Designing a minibinder against orotate phosphoribosyltransferase

A phenylalanine on a short strand is the most distinctive residue of this site on orotate phosphoribosyltransferase, a pyrimidine biosynthesis enzyme, here from Wigglesworthia glossinidia. Around it lie aliphatic side chains and several lysines. The binder is a helical protein of 67 residues.

Target sequence: MDDMKNYKYEFIKYAIKNQALKFGKFKLKSGRISPYFFDMGSFNNGKDLLFLGKIYSYILSKKELCFDMIFGLSYKGISIAISSVIFLKNFYNKNISFCFNRKEHKNYGEKGLIIGKKPSGNIILMDDVITSGSTIYEIEKIIDCKKVNIKGVVIALDREEKGLGDISATKNIENYFNFKVISIITVTDIINFLIKKENILEKKSNLIKSIKSYKKYYGI

Starting binder: QDEELEELRDELRELADEVEDEEDRKAIEALLKEVEEAIADGDVSEEEFDQLEAGTYQLLVAYLADN

A model of the two together, with the target as the first chain:
Amino acid sequence: MDDMKNYKYEFIKYAIKNQALKFGKFKLKSGRISPYFFDMGSFNNGKDLLFLGKIYSYILSKKELCFDMIFGLSYKGISIAISSVIFLKNFYNKNISFCFNRKEHKNYGEKGLIIGKKPSGNIILMDDVITSGSTIYEIEKIIDCKKVNIKGVVIALDREEKGLGDISATKNIENYFNFKVISIITVTDIINFLIKKENILEKKSNLIKSIKSYKKYYGI
Amino acid sequence: QDEELEELRDELRELADEVEDEEDRKAIEALLKEVEEAIADGDVSEEEFDQLEAGTYQLLVAYLADN
Repeated sequence: MDDMKNYKYEFIKYAIKNQALKFGKFKLKSGRISPYFFDMGSFNNGKDLLFLGKIYSYILSKKELCFDMIFGLSYKGISIAISSVIFLKNFYNKNISFCFNRKEHKNYGEKGLIIGKKPSGNIILMDDVITSGSTIYEIEKIIDCKKVNIKGVVIALDREEKGLGDISATKNIENYFNFKVISIITVTDIINFLIKKENILEKKSNLIKSIKSYKKYYGI
Repeated sequence: QDEELEELRDELRELADEVEDEEDRKAIEALLKEVEEAIADGDVSEEEFDQLEAGTYQLLVAYLADN
């Protein structure tokens, strides 16, 4: 069944129903008051992991990236990486290796042991979201970037927001590492989903208006 | 504030009429009762309004997700 053609729509539907994607007033770590919030912590059972693995593996299969392994960024990237490699094998017959990091070794700062296959070859990073991107920047302390080729990072949501310096966190990461940040959805995708039903949208125009206004003020 | 609460009330009433699932209707009607009580009370904090608004939006987008 090839229902993944509409994967953005299916992801938003699932995230809303699972309450991973919420609307209202949310204070972000930046201090900004956002009209929406995304929390991957709401994906916490077998059905949820089946869904995530199906979506992430589909995106990887369609983005034409050459990669040998997936690195799940601790901690929320771990379950996503594991589900993704299972579905890459099951649906796409790609036997992709995985690894992830521990954060237990205080003597080495936040660097931890690599668990799984030793990082080698072409690597895709996985995480749930990017806020400041600090976890992604820390990858240079965790693996020897001279011995591997990081092809990109796959995340759930790109908020399309300005970071420090009027450039988005995702764009800063792309510039710094010279690789792609691939998202399942963007705030634009969320807006398009919400305008789908015009009769109800007039009452929800305040929500759509608040998201559009937020994006206008803080977006790139 | 009273206009904004009345908008939420009207939106929840319309949604309750449109939703077919009984559990979803119960959730809508429960929040509608909270909004109606807030209107009658007339002394609603900004935080209380924000919570009612967030709840209303979540029910609305769940309906959109199903339809």

All the structures and binding effects described here are computed, and none has been measured at the bench.

The starting binder meets the target with its third helix and final residue. Binder Y57 and V61 rest on target F23, binder Y63 and L64 lie against target I200, and binder E46 and D50 pair with target K25, as binder D66 does with target K17. Each step mutates the reference, the best design so far, and is compared with it. Mutations are dropped unless the variant becomes the new reference.

1. L60T and V61A, both in helix 3, are predicted to improve binding greatly. Binder A61 touches target I16 and F23 just as the valine did, and T60 grazes target L201 and S205, where the leucine had no lasting contact. Helix 1 now joins in, with binder E11 hydrogen-bonding to target S205 and binder E14 lying against target L201, although binder Y57 leaves target F23. Smaller side chains may let the binder settle at a different angle, but neither mutation can be credited alone. This design becomes the reference.

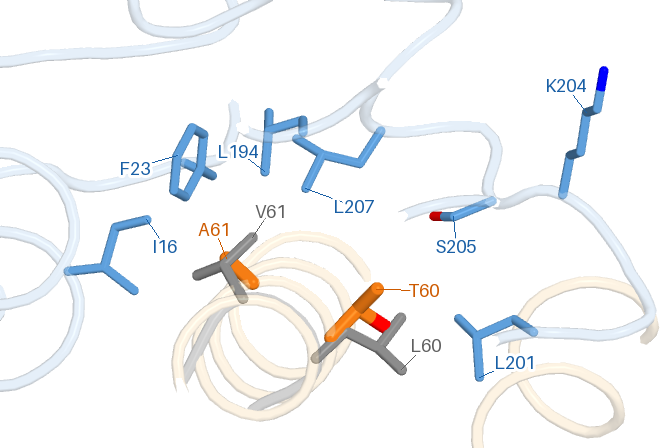
V61A and L60T near target I16, F23, L201 and S205, with old side chains in gray, new ones in orange and target residues in blue. These views use one predicted model apiece and draw its polar contacts as dashes; the text counts only contacts that most of the models share.

2. With E53L and L64F in helix 3, the modelled interaction gets weaker. Binder L53 reaches target G24, whereas the glutamate only brushed K25. Binder F64 keeps the leucine's contacts with target K197 and L201 and adds L194 and S205. However, binder Q58 loses its hydrogen bond to the backbone of target L21, so the bulkier side chains may be displacing the helix.

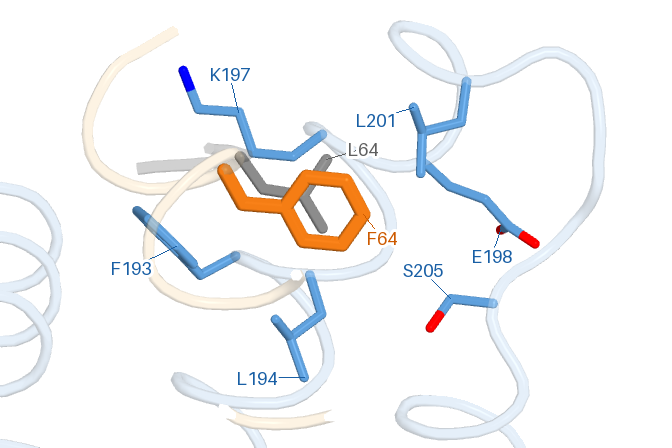
L64F among target L194, K197, L201 and S205.

3. D50L and D66M are predicted to impair binding. These helix 3 aspartates form salt bridges with target K25 and K17, respectively. Leucine and methionine still touch the same lysines but cannot pair with their charges. The lost bridges are the likely cost, though their separate shares are unknown.

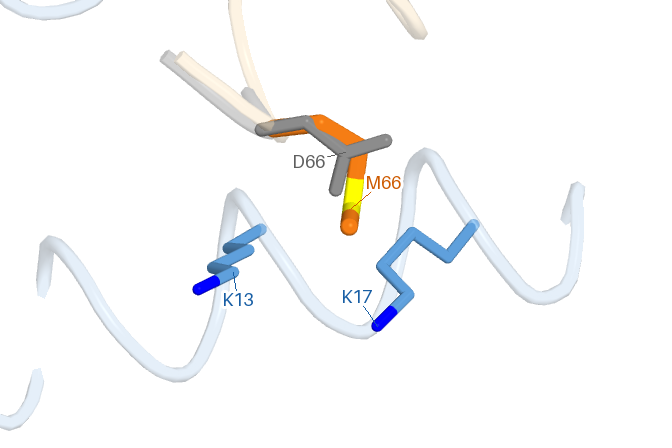
D66M beside target K13 and K17.

4. The pair E11K and N67F is computed to be strongly unfavorable. In helix 1, binder K11 gives up the hydrogen bond to target S205 and only skims K204, bringing positive charge to a lysine-rich loop. At the binder's tip, F67 retains the backbone hydrogen bond to target K197 and adds contact with L201, while binder E14 and L15 both lose that leucine. Either change could have loosened helix 1.

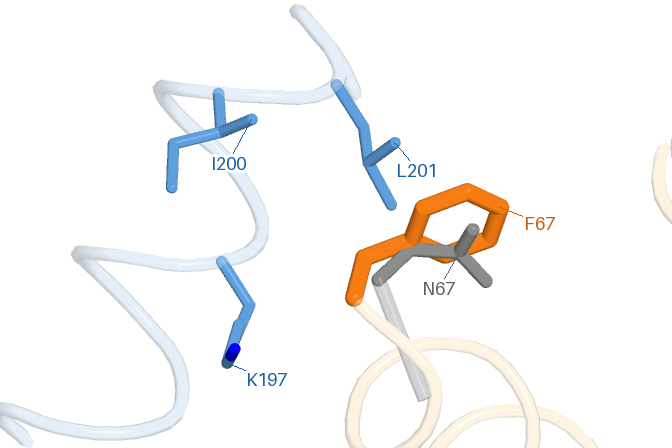
N67F near target K197, I200 and L201.

5. Q51A with T60Q is predicted to weaken binding. Binder position 51 stays clear of the target in both forms. The longer Q60 forms a hydrogen bond to target S205, but binder E11 loses its own, and binder E18 ends up near the like-charged target E202. The glutamine appears to take over a partner already in use, at the expense of helix 1.

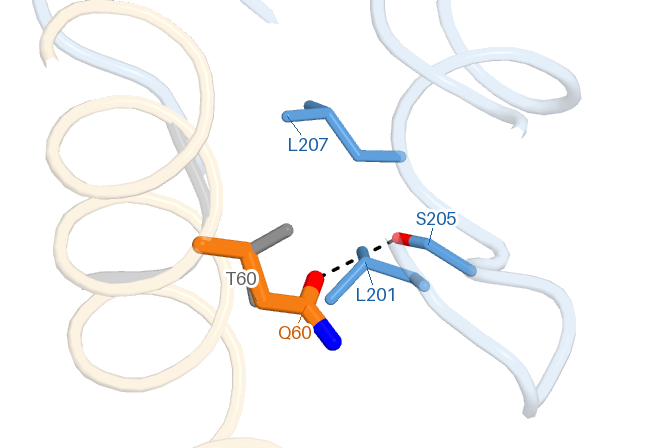
T60Q with target L201, S205 and L207.

6. After E14L and L64V, the modelled interaction is much weaker. Binder E14 had hydrogen-bonded to the backbone of target E202 and K203, which a leucine side chain cannot do, and L14 lies against I200 and K204 instead. Binder V64 trades target K197 and L201 for F193 and L194. Binder L15 and Y63 lose contacts too, suggesting that the hold on this whole loop has shifted.

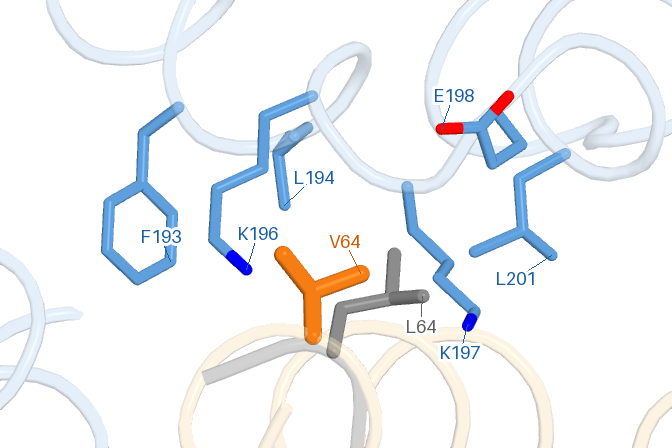
L64V beside target F193, L194, K197 and L201.

7. E11R and D50R are predicted to impair binding. Binder R11 finds target L201 and the backbone of K203 in place of the glutamate's hydrogen bond to S205. Binder R50 turns a salt bridge with target K25 into a meeting of like charges. A new bridge from binder D24 to target K17 evidently does not compensate, consistent with this basic surface preferring acidic partners.

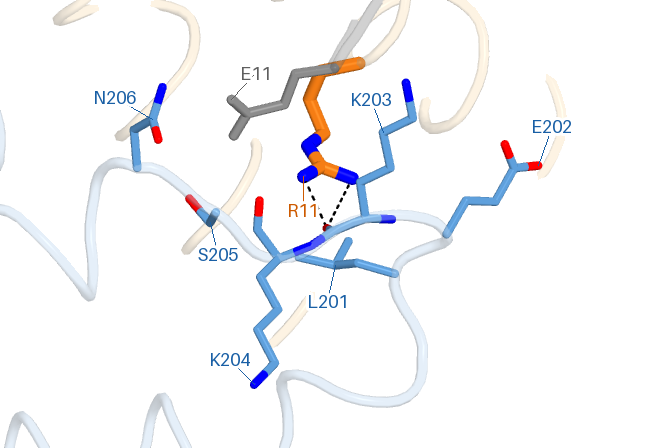
E11R along the target stretch from L201 to N206.

8. Combining E14L with Y63L is computed to be highly unfavorable. Binder L14 again lacks the hydrogen bonds to the target backbone and now hardly reaches K203. The tyrosine at 63 covered target I200 and L201, but the shorter leucine holds neither. Binder E7 also loses its hydrogen bond to target N206. Both E14L variants do badly in the predictions, although each carries another disruptive change.

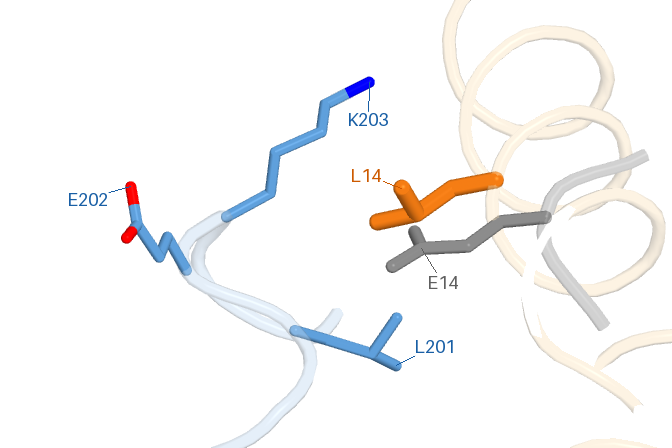
E14L next to target L201, E202 and K203.

9. E53Q and Y57W, in helix 3, are predicted to strengthen binding. Binder Q53 makes no persistent contact, where the glutamate had brushed target K25. The tyrosine at 57 touched target N206 and L207, and the tryptophan keeps these while extending to F23, G24 and S210. Binder E46 also regains its salt bridge with target K25. The broad indole, spanning strand and helix, is the likelier source of the gain, though it is not tested alone. Both mutations pass into the new reference.

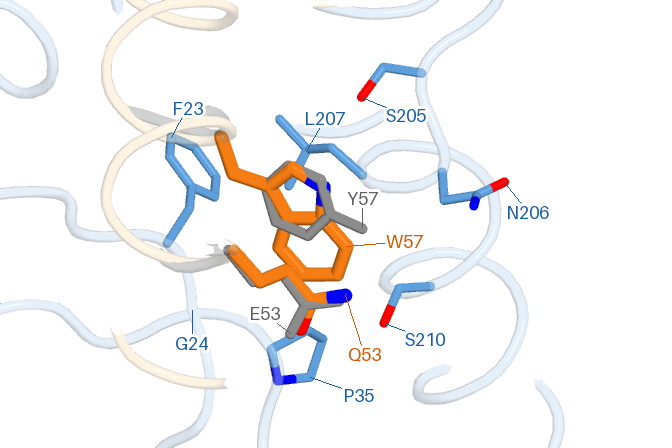
Y57W and E53Q, with target F23, G24, N206, L207 and S210.

10. D43E and S45P leave predicted binding about the same. Both sit in the binder loop before helix 3, away from the target before and after mutation, which presumably explains the tolerance. Binder L64 slips off target I200 without evident cost. The reference stays as it is.

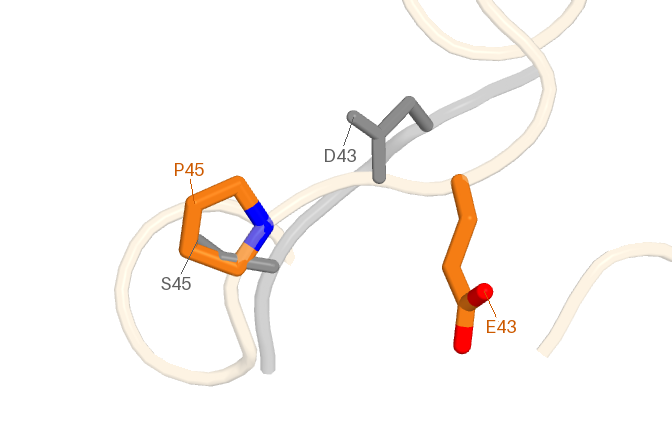
D43E and S45P, with no target residue close enough to draw.

11. With L8Y and the reversion W57Y, the modelled interaction gets far weaker. Binder Y57 touches the same target residues as the tryptophan, so its contacts alone do not explain the drop. In helix 1, Y8 reaches target N206 from a position previously outside the interface. Binder E11 switches from target S205 to N206, and binder Q58 loses its bond to the backbone of target L21. The smaller ring, a shifted helix 1, or both may be responsible.

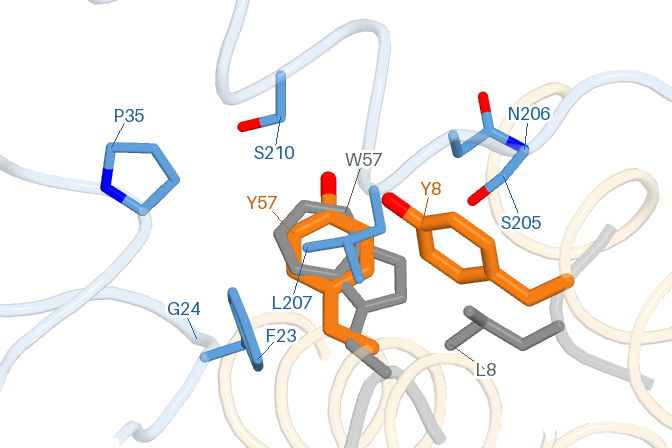
W57Y and L8Y, with target F23, G24, S205, N206 and L207.

12. Q58I and N67D are predicted to weaken binding sharply. The amide of binder Q58 hydrogen-bonds to the backbone of target L21 and F23, whereas isoleucine has no polar group to offer and merely grazes F23. Binder D67 gains a salt bridge to target K197 and a hydrogen bond to target Y9, improving on the asparagine's faint contacts. Those gains seem too small to make up for leaving the strand's backbone unpaired.

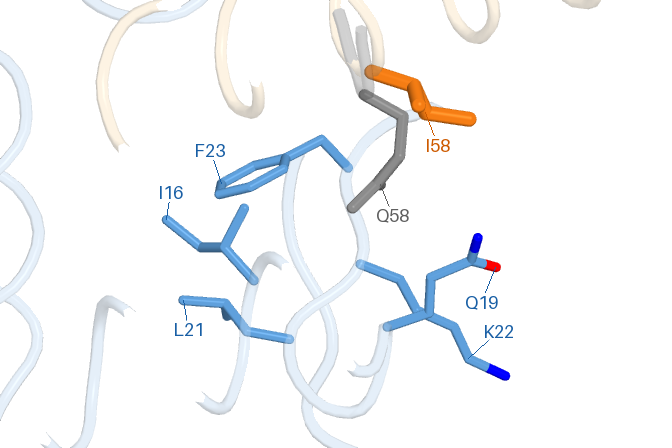
Q58I facing target L21, K22 and F23.

13. E14H together with Q58V is computed to be very unfavorable. Binder H14 bonds to the backbone of target L201 in place of E202 and K203, and binder E11 loses target S205. Like isoleucine, V58 cannot hydrogen-bond to the strand and scarcely meets target F23. Two sets of backbone bonds are disturbed together, so the cost cannot be divided, but the result again points to a need for glutamine at 58.

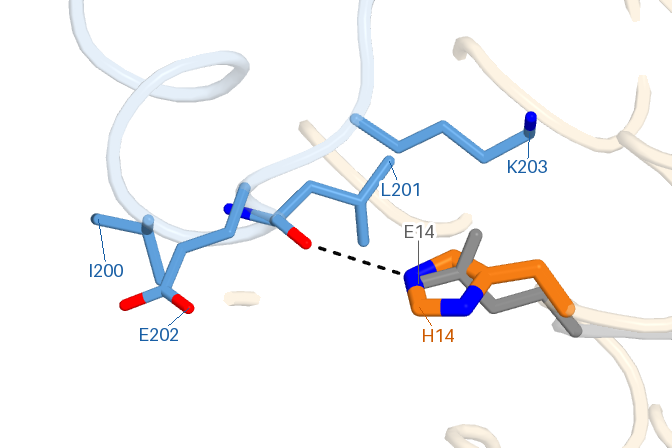
E14H against target I200, L201, E202 and K203.

14. E46N and A62G make little difference to the modelled interaction. Binder N46 drops the salt bridge to target K25, and G62 stays at the fringe of target I16 and K17, as the alanine did. The bridge from position 46 thus looks dispensable, perhaps because binder D50 still pairs with the same lysine. Neither mutation is kept.

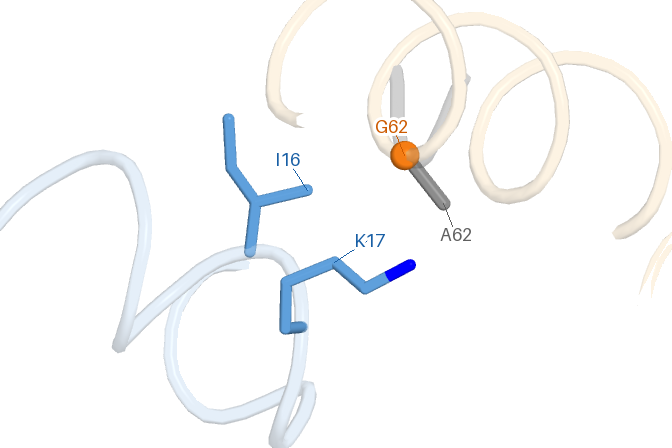
A62G near target I16 and K17.

15. A54P and Y63V are predicted to impair binding severely. Binder P54 presses closer to target G24 than the alanine did, but proline within a helix removes a backbone hydrogen bond and can bend it. Binder V63 loses target L201 and only skims I200. Contacts fade at both ends of helix 3, between binder D50 and target K25 and between binder A65 and target K13. Helix distortion and the missing aromatic ring are both plausible causes.

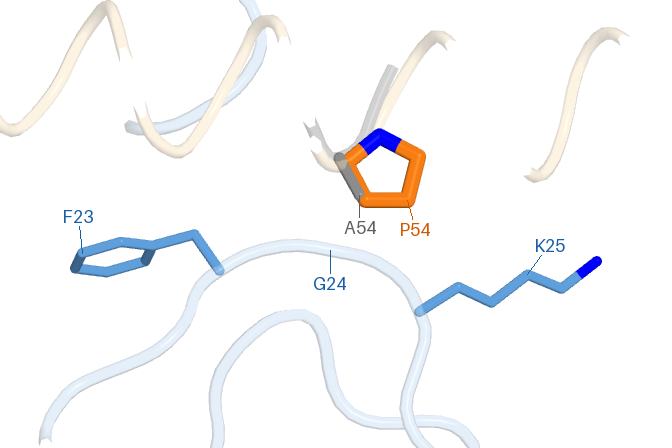
A54P beside target F23, G24 and K25.

16. E46Q with W57V makes the modelled interaction much weaker. The binder can no longer be placed reliably, so no new contacts can be described. Since losing the charge at binder position 46 was tolerated in step 14, suspicion falls on V57, which is probably too short to span target F23 and L207 as the tryptophan does.

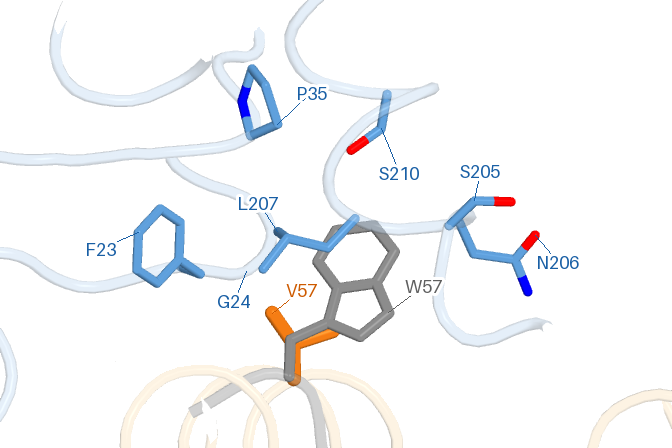
W57V with target F23, G24, L207 and S210.

17. W57M and N67Y are computed to be markedly unfavorable. Binder M57 keeps target F23, G24 and L207 and adds P35, but lets go of N206 and S210. Binder Y67 rests on target I200 and bonds through its backbone to K197, both previously faint contacts. Helix 1 rearranges, losing the hydrogen bonds from binder E7 to target N206 and from binder E11 to target S205. A flexible chain may be a poor substitute for the flat indole, though Y67 could contribute.

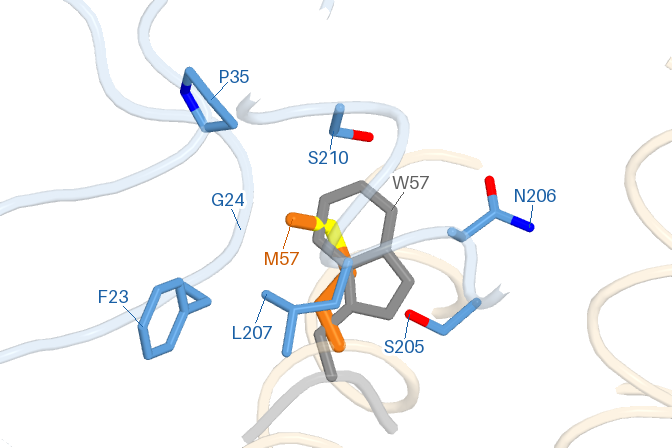
W57M among target F23, G24, P35 and L207.

18. A54V and D66Y are predicted to weaken binding substantially. Binder V54, like the proline before it, sits closer to target G24, possibly crowding a spot suited to alanine. Binder Y66 still touches target K17 but forms no salt bridge. Binder E11 moves from target S205 to N206, and binder E14 loses its bond to the backbone of target E202. Either mutation could underlie the decline.

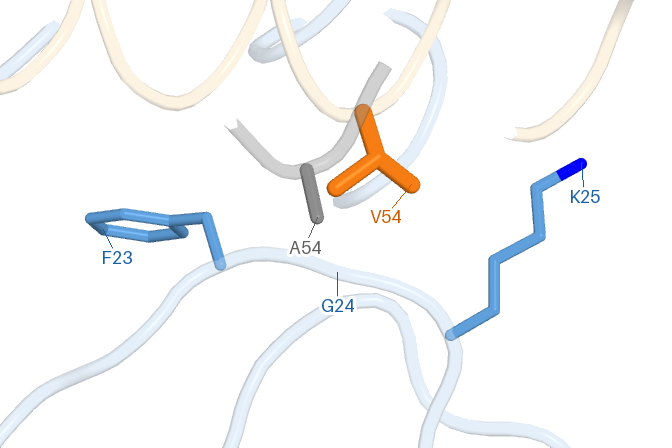
A54V next to target F23, G24 and K25.

The best design overall is the reference from step 9, carrying E53Q, Y57W, L60T and V61A. It is predicted to bind far better than the starting binder, and its interface is modelled with confidence.

Final binder: QDEELEELRDELRELADEVEDEEDRKAIEALLKEVEEAIADGDVSEEEFDQLQAGTWQLTAAYLADN

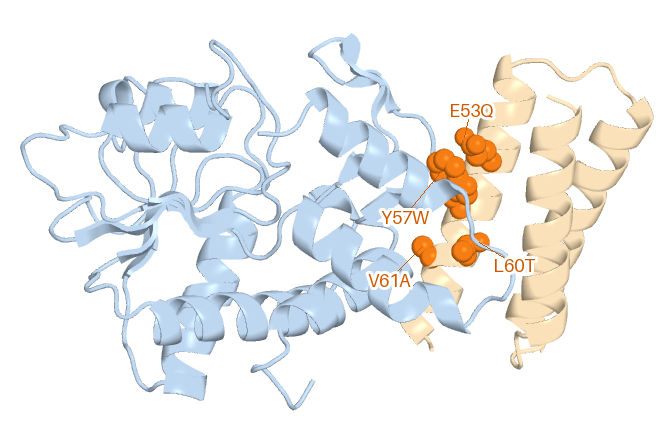
The whole final complex, with the target in pale blue, the binder in pale orange and the side chains that differ from the start as orange spheres.

The predictions favor a binder whose third helix carries the nonpolar contacts while its first helix holds the target stretch from L201 to N206. Because mutations came in pairs, the preferences at single positions remain inferences. Binder position 57 is best served by tryptophan, spanning target F23, L207 and S210, with glutamine at 58 bonding to the backbone of target L21 and F23. Small residues suit binder positions 54, 60 and 61, while tyrosine at 63 and leucine at 64 cover target I200 and L201. Around this core, the favored side chains are acidic: binder E7, E11 and E14 for hydrogen bonds to target N206, S205 and the loop backbone, and binder D50 and D66 for target K25 and K17. Binder positions 43, 45, 46 and 62 appear more forgiving. The predictions argue against positive charge facing the lysines, nonpolar replacements for the backbone-bonding residues, smaller side chains at 57 or 63, and added bulk that gains a local contact while unsettling helix 1.